User: The target is a HIT domain-containing protein from Bacteroidota.

Target sequence: MNKKHCPFCSLDVQQSAFANKSGFMAVPNHSPILPGHALIIPEQHIESLYELTDEQIGRFFTFARVVTGFITQLYDADAYDWSLQEGEAAGQSVSHLHLHIIPRHTNDLKPDEDWYVKLQASKAIDDSTREIMDKLTYDRLSKRLKTDWLLYNSEDK

Starting minibinder: MTIDFSASFEEILRQAQELYRTGSMEEVKTQFVTAFVEGAAPADTVIAIYERFADEIPFAEPDDEAEARSLLRMLRRKR

In silico complex, binder last:
Amino acid sequence: MNKKHCPFCSLDVQQSAFANKSGFMAVPNHSPILPGHALIIPEQHIESLYELTDEQIGRFFTFARVVTGFITQLYDADAYDWSLQEGEAAGQSVSHLHLHIIPRHTNDLKPDEDWYVKLQASKAIDDSTREIMDKLTYDRLSKRLKTDWLLYNSEDK
Amino acid sequence: MTIDFSASFEEILRQAQELYRTGSMEEVKTQFVTAFVEGAAPADTVIAIYERFADEIPFAEPDDEAEARSLLRMLRRKR
């Protein structure tokens, strides 16, 4: 099920996916807070973990773990953050279920920065001030990630 | 331009160099990854040609060199 006004249901987002598995897809974030910031989202418009069966939950997080491994290896990261927010009180701005994957390096943020505050700012209640990656740069990133994923996900030789 | 991975080592290398000069590092990367994954030539041969390409090409930009080095590391991990 796709929802006409949902930004994650758009053909553009679905075509930007660098990985797909078991009804879920991985896409680069348009407003990354750090290099390699990606999203795991269901291909169908699903708004909550509570809409998923236990089996689908397992598939969702298993896929997220594999994509996390890819992203951390590709960006030579020591660590990662996951963030999933449901409900307006938690800062959810898009109702379509999405898990943030953010690769982390030592000292990757300025001493006065908080990654959660930065994440909330990247979602911008007022989009006029939001830093969004331009389409050409985003499409190039997506294409590069698709190629890197193809190799990463291939069998060892 | 499409690299013919059934050709000789030196001809594949020449085509890769030409593709970089007339196109982009992204195009070279895509074709080598596809060839490796699909088994268009033996894995060790694909890697060896790519290593030679990465060693010999005068990269136009630092970003191209970084991409080329990253791909080489990934290919070696898959061997």
């Amino acid at each position: 099920m796709n929802k006409k006004h949902c930004p994650f249901c758009s053909l553009d987002v679905q075509q930007s996916a660098f990985a797909n598995k078991s009804g879920f897809m991985a896409v680069p974030n348009h407003s990354p807070i750090l290099p390699g910031h990606a999203l795991i989202i269901p291909e169908q418009h699903i708004e909550s973990l509570y809409e998923l069966t236990d089996e689908q939950i397992g598939r969702f997080f298993t896929f997220a773990r594999v994509v996390t491994g890819f992203i951390t290896q590709l960006y030579d990261a020591d660590a990662y953050d996951w963030s999933l927010q449901e409900g307006e009180a938690a800062g959810q701005s898009v109702s379509h279920l999405h898990l943030h994957i953010i690769p982390r390096h030592t000292n990757d943020l300025k001493p006065d920065e908080d990654w959660y505050v930065k994440l909330q700012a990247s979602k911008a209640i007022d989009d006029s001030t939001r830093e969004i990656m331009d389409k050409l740069t985003y499409d190039r990133l997506s294409k590069r990630l698709k190629t890197d994923w193809l190799l990463y996900n291939s069998e060892d030789k | 331009m499409t690299i013919d991975f059934s050709a000789s080592f030196e001809e594949i290398l020449r085509q890769a160099q030409e593709l970089y000069r007339t196109g982009s590092m992204e195009e070279v990367k895509t074709q080598f990854v596809t060839a490796f994954v699909e088994g268009a030539a033996p894995a060790d041969t694909v890697i060896a040609i790519y290593e030679r390409f990465a060693d010999e090409i005068p990269f136009a930009e630092p970003d191209d060199e970084a991409e080329a080095r990253s791909l080489l590391r990934m290919l070696r991990r898959k061997r």

Reply: Every effect here is judged from a predicted interface, so structures and outcomes alike are computed, not measured.

User: What does Lys78 to Phe do in the binder's fourth helix?

Reply: Lys78 lies against target Leu151 and Tyr152, forms a salt bridge with Asp156, and hydrogen-bonds to the backbone of Tyr152, Ser154 and Lys157. The swap is expected to reduce affinity sharply. No reliable binding arrangement emerges, plausibly because the ring cannot replace lysine's polar bonds.

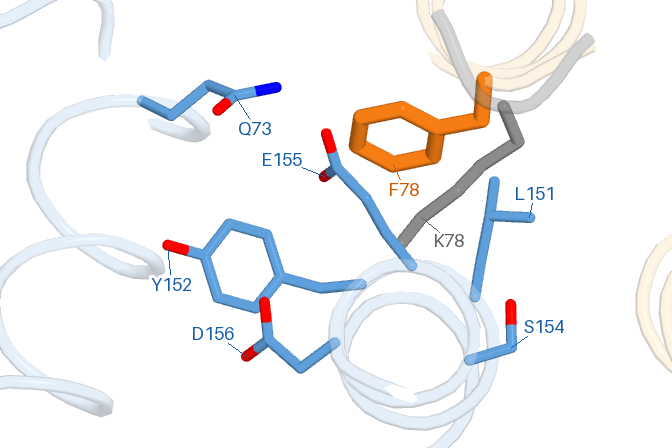
Lys78 to Phe, old side chain gray and new orange, with target residues including Leu151, Tyr152 and Asp156 in blue. These views use one predicted model apiece and draw its polar contacts as dashes; the text counts only contacts that most of the models share.

User: And Lys78 to Arg?

Reply: With the same contacts at stake, the variant ranks worse. Arginine hydrogen-bonds to target Leu151's backbone and Ser154 but misses Asp156, suggesting that charge alone is insufficient.

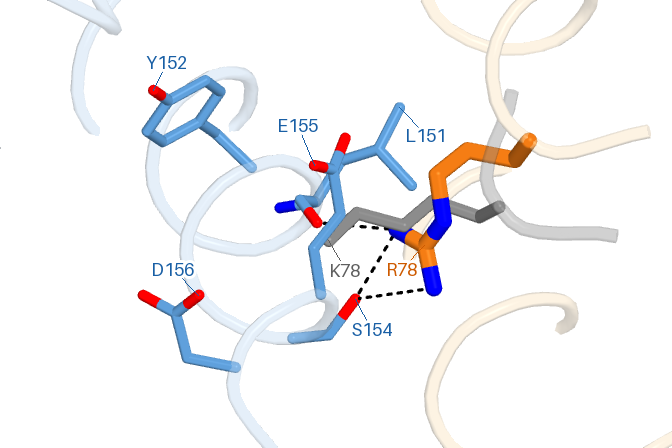
Lys78 to Arg, with target Leu151, Ser154 and Asp156.

User: What about Glu67 to Arg with Leu71 to Phe?

Reply: In helix 4, Glu67 pairs with target Arg144, while Leu71 grazes target Leu151. The modelled interaction gets weaker. Phe71 rests on that leucine, but Arg67 puts a positive charge beside target Arg144. Repulsion may contribute, though neither swap is isolated.

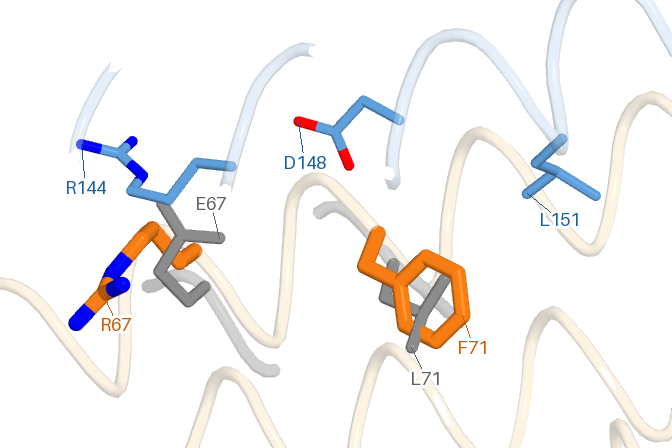
Glu67 to Arg and Leu71 to Phe, with target Arg144, Asp148 and Leu151.

User: How does Phe36 to Met fare?

Reply: Phe36, in helix 2, touches target Leu151 and Lys157. This variant is expected to be a weaker binder. Methionine reaches only the leucine, so a broad ring may be needed to span both.

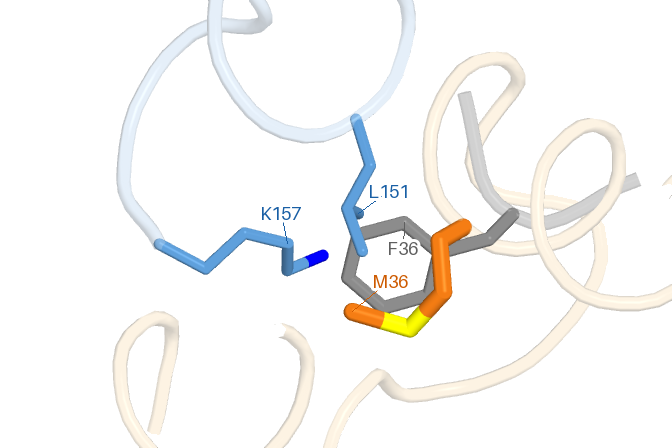
Phe36 to Met, with target Leu151 and Lys157.

User: Glu67 to Tyr plus Lys78 to Arg?

Reply: The originals form salt bridges with target Arg144 and Asp156, respectively. The pair ranks far worse, with no dependable placement, perhaps because both bridges are disturbed.

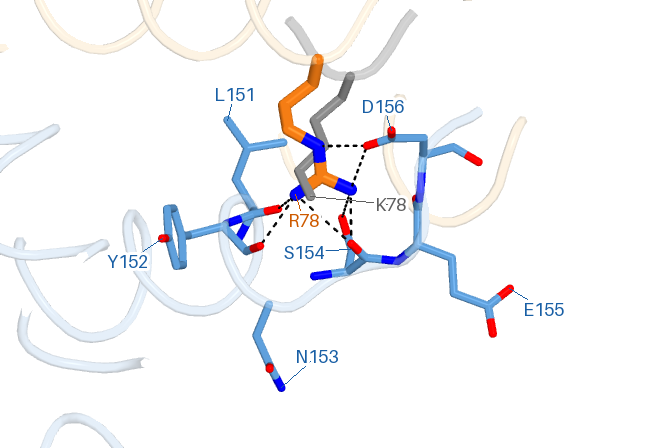
Lys78 to Arg, with target Leu151 through Asp156.

User: What happens with Ser70 to Val?

Reply: Ser70, in helix 4, only brushes target Leu74. Predicted affinity is about unchanged. Valine remains equally peripheral, while binder Arg73 gains bonds to the target backbone and binder Met74 loses target Leu151.

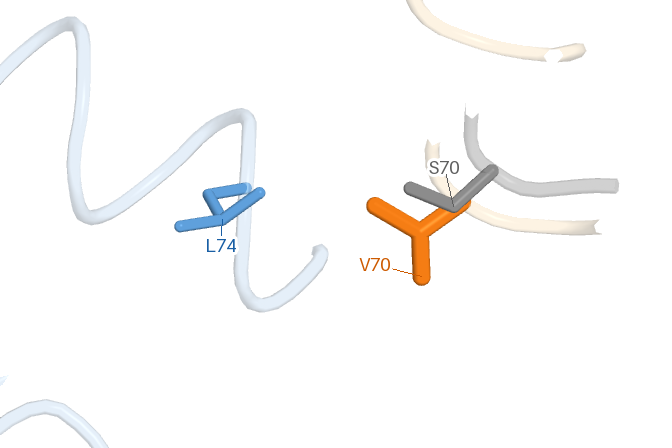
Ser70 to Val, with target Leu74.

User: Phe36 to Ile with Leu71 to Tyr?

Reply: Phe36 spans target Leu151 and Lys157, and Leu71 skims the former. The modelled interaction gets much weaker, leaving the binder's position uncertain. Ring loss or crowding by tyrosine could be responsible.

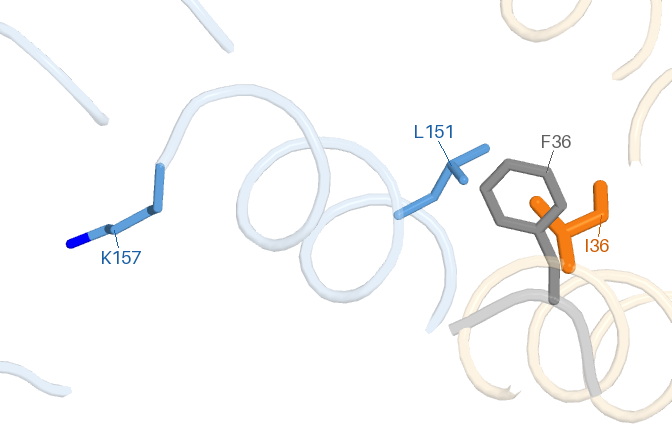
Phe36 to Ile, with target Leu151 and Lys157.

User: And Glu26 to Leu with Phe36 to Asp?

Reply: On helix 2, Glu26 meets target Lys143, and Phe36 covers target Leu151 and Lys157. A large drop in affinity is expected, and no convincing complex forms. Placing a charge against leucine is one possible cause.

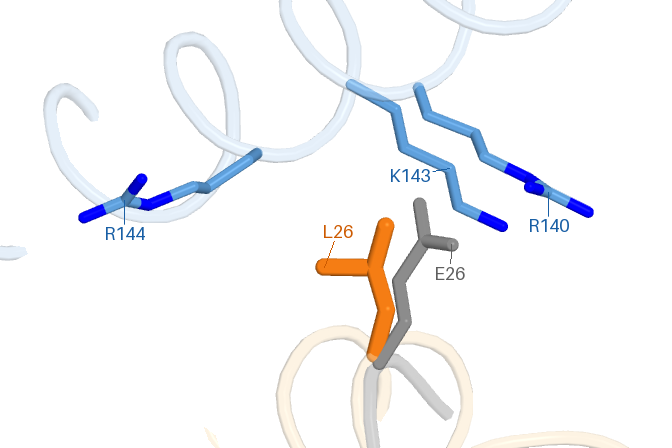
Glu26 to Leu, with target Arg140, Lys143 and Arg144.

User: What about Ala43 to Val with Ser70 to Asn?

Reply: Ala43, in helix 3, touches target Lys157, and Ser70 grazes target Leu74. The variant ranks about level, so the starting design remains the current lead. Valine keeps the lysine contact and asparagine only skims target Leu74 and Asp148, apparently adding little.

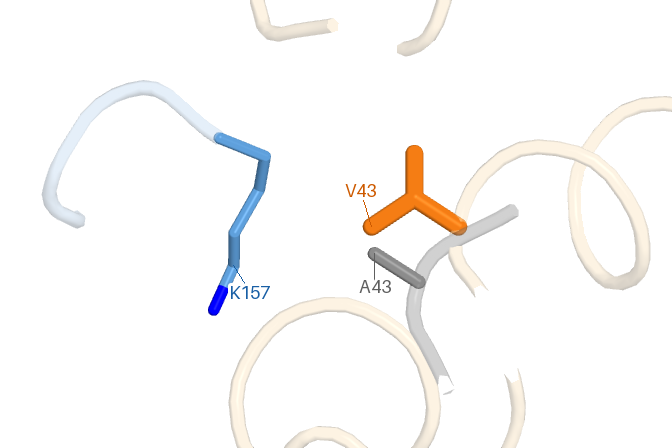
Ala43 to Val, with target Lys157.

User: What does Lys29 to Arg do?

Reply: Lys29, in helix 2, rests on target Thr147 and pairs with Asp148. The swap is expected to enhance affinity, and this variant becomes the current lead. Arginine keeps the salt bridge, while binder Glu26 gains contact with target Arg144 and a hydrogen bond to Thr147. The benefit may come through that neighbor.

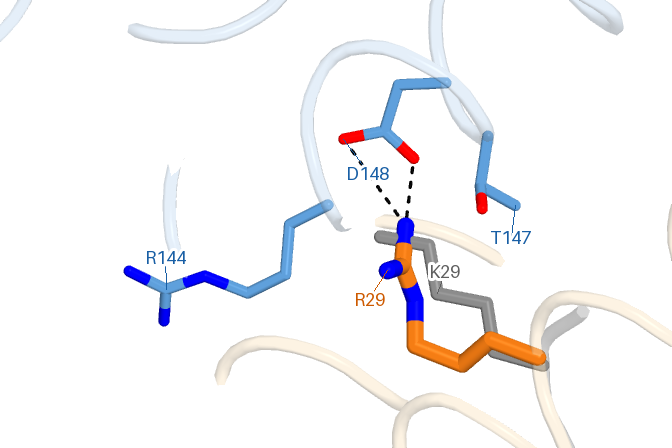
Lys29 to Arg, with target Arg144, Thr147 and Asp148.

User: From there, Val37 to Arg with Arg79 to Glu?

Reply: Val37, in helix 2, contacts target Leu151 and Ser154, and its backbone bonds to Lys157, which the binder's terminal Arg79 hardly reaches. The variant ranks far worse and has no trustworthy pose. A long charged residue may fit valine's site poorly, though Glu79 could also contribute.

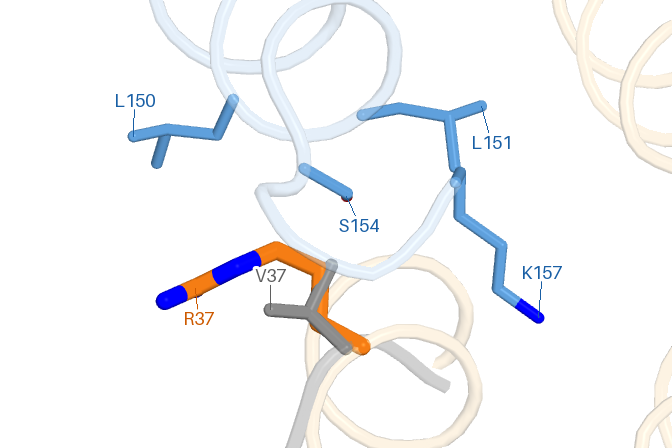
Val37 to Arg, with target Leu150, Leu151, Ser154 and Lys157.

User: Arg29 to Tyr with Lys78 to Ser?

Reply: The old residues pair with target Asp148 and Asp156, respectively. This is expected to be a much weaker binder. Tyrosine hydrogen-bonds to target Arg144 and Asp148, and serine to target Glu155, which seems a poor exchange for the salt bridges and lysine's bonds to the backbone.

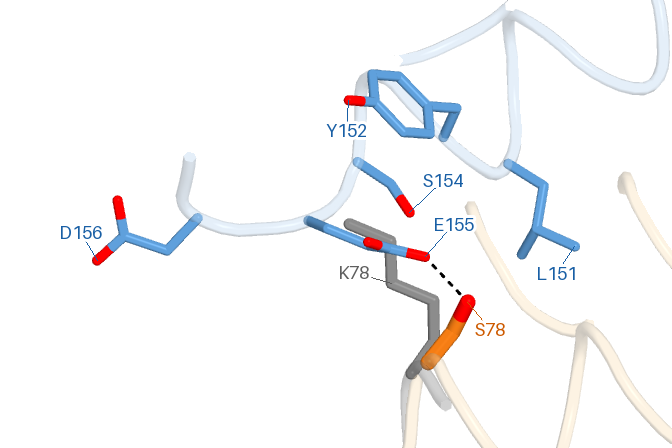
Lys78 to Ser, with target Leu151, Glu155 and Asp156.

User: How about Glu26 to Ile with Val37 to Ile?

Reply: Glu26 contacts target Lys143, Arg144 and Thr147, while Val37 lies on target Leu151 and Ser154. The modelled interaction gets weaker. Ile26 keeps only the lysine, Ile37 shifts from target Leu151 to Leu150, and binder Thr30 loses its bond to target Thr147. Lost hydrogen bonding may matter.

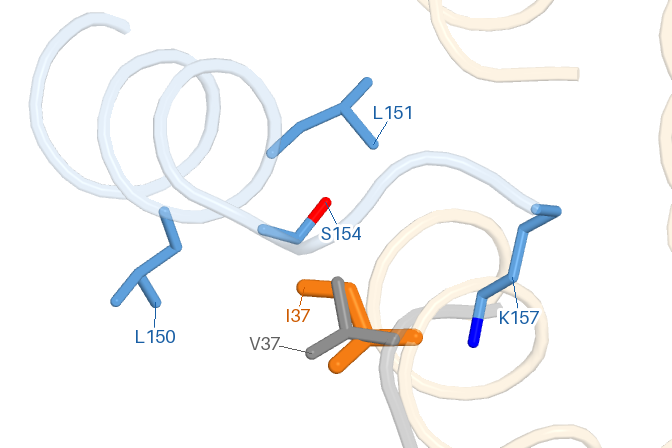
Val37 to Ile, with target Leu150, Leu151 and Ser154.

User: And Ala54 to Val?

Reply: Ala54, in helix 3, has no consistent target contact. The variant ranks worse. Valine has none either, and although binder Arg29 now touches target Arg144, the contacts do not explain the result.

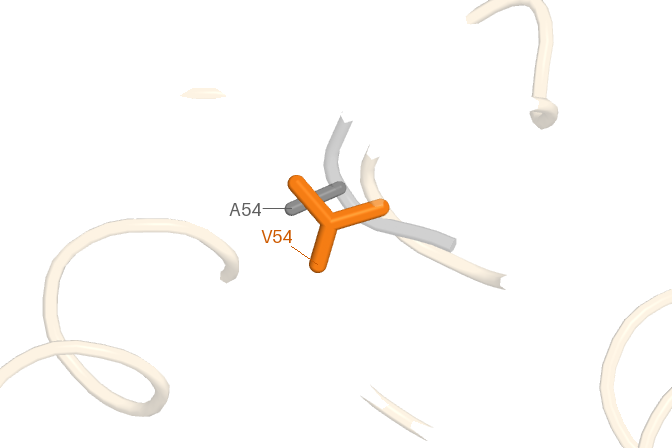
Ala54 to Val, with no target residue near enough to draw.

User: Arg79 to Asp?

Reply: Arg79 just brushes target Lys157. The swap is expected to reduce affinity. Aspartate is similarly marginal, and binder Glu26 loses its bond to target Thr147, with no obvious link between the two.

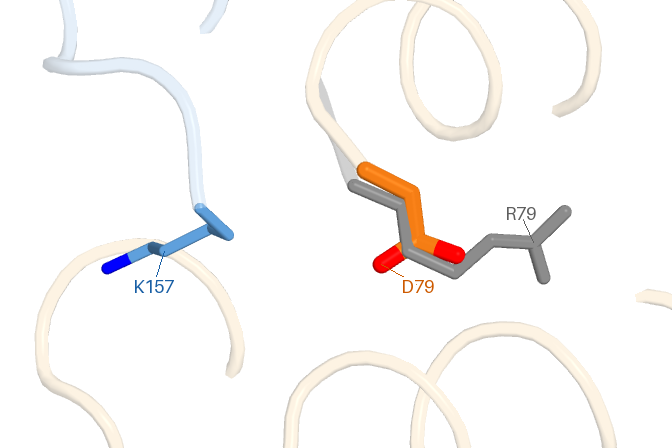
Arg79 to Asp, with target Lys157.

User: What about Phe36 to Trp?

Reply: Phe36 sits against target Leu151 and Lys157, its backbone bonding to the latter. The modelled interaction holds about steady. Tryptophan preserves these contacts, suggesting another aromatic ring fits, although binder Val37 loses its own.

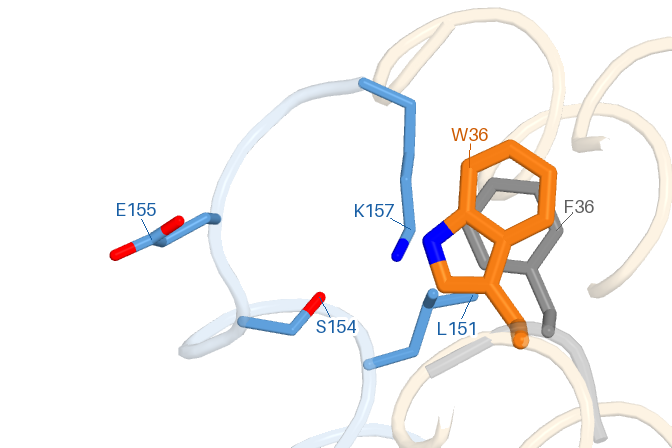
Phe36 to Trp, with target Leu151, Ser154 and Lys157.

User: Asp63 to Leu with Arg79 to Ala?

Reply: Asp63, in helix 4, has no lasting target contact, and Arg79 grazes target Lys157. This variant is expected to be a stronger binder and becomes the current lead. Leu63 lies against target Arg140, which gains a salt bridge with binder Glu61. Binder Ser70 bonds to target Arg144, while Ala79 stays peripheral. Leucine may help seat the arginine's long chain, but neither swap can be credited alone.

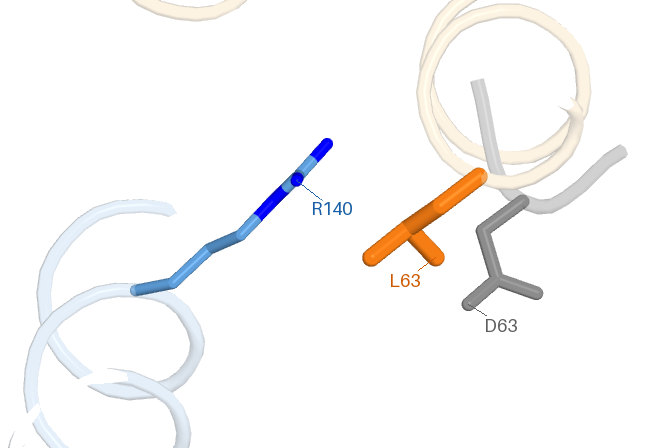
Asp63 to Leu, with target Arg140.

User: On that lead, what does Phe36 to Asp do?

Reply: Phe36 still covers target Leu151 and Lys157. The variant ranks far worse, without a credible docking. A small charged group probably cannot replace the ring's hydrophobic surface.

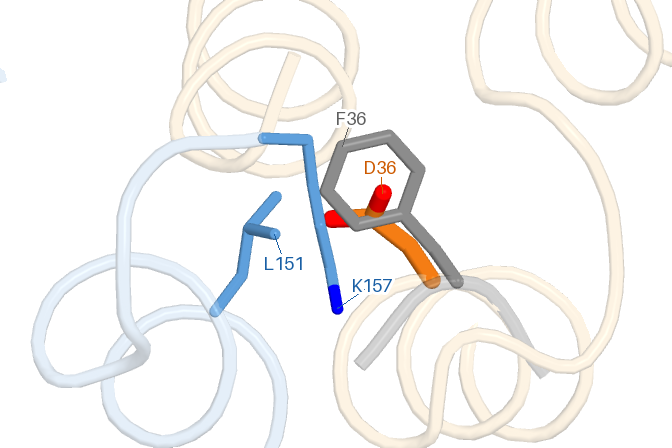
Phe36 to Asp, laid onto the earlier design's pose, with target Leu151 and Lys157.

User: Ala40 to Lys with Arg73 to Lys?

Reply: Neither Ala40, in a loop, nor Arg73, in helix 4, steadily engages the target. Expected affinity hardly moves, so the current lead stays. Lys40 finds no stable partner, and Lys73 pairs with target Asp76, perhaps too exposed to water to add much.

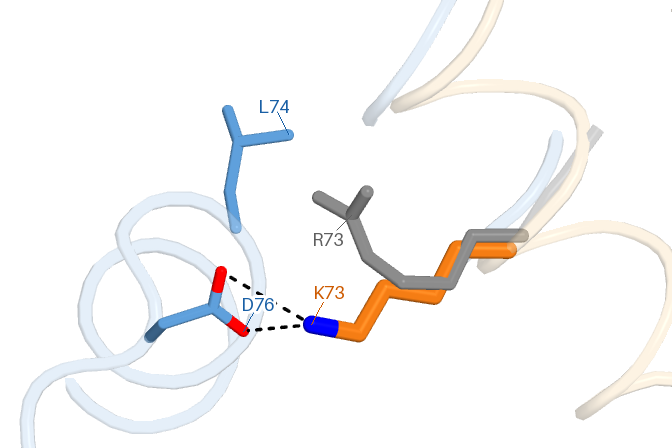
Arg73 to Lys, with target Leu74 and Asp76.

User: Which design ranks best overall?

Reply: The one carrying Lys29 to Arg, Asp63 to Leu and Arg79 to Ala, which ranks far better than the start and has a confidently predicted interface.

Its sequence: MTIDFSASFEEILRQAQELYRTGSMEEVRTQFVTAFVEGAAPADTVIAIYERFADEIPFAEPLDEAEARSLLRMLRRKA

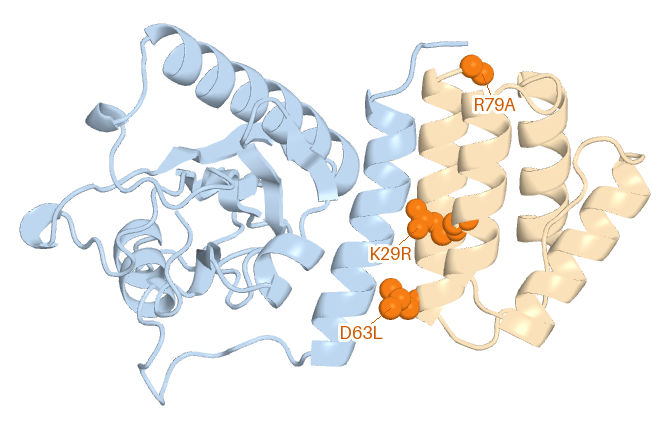
The final complex, target pale blue and binder pale orange, with changed side chains as orange spheres.

User: What does this target want from a binder?

Reply: The predictions favor hydrophobic side chains around target Leu151, supplied by binder Val33, Phe36, Val37, Met74 and Leu75. Position 36 does best with an aromatic ring, either Phe or Trp.

Around that patch, they favor lysine at binder position 78 for target Asp156 and the nearby backbone, and arginine at 29 for target Asp148. Binder Glu26 and Thr30 supply hydrogen bonds to target Thr147. In the best design, binder Leu63, Glu61, Asp64 and Glu67 surround target Arg140, though their separate contributions are unresolved.

The predictions argue against replacing Lys78, even with arginine, removing the ring at 36, or introducing Val54 or Asp79. Arginine at 37 or 67 also looks unfavorable, but that evidence comes only from paired swaps.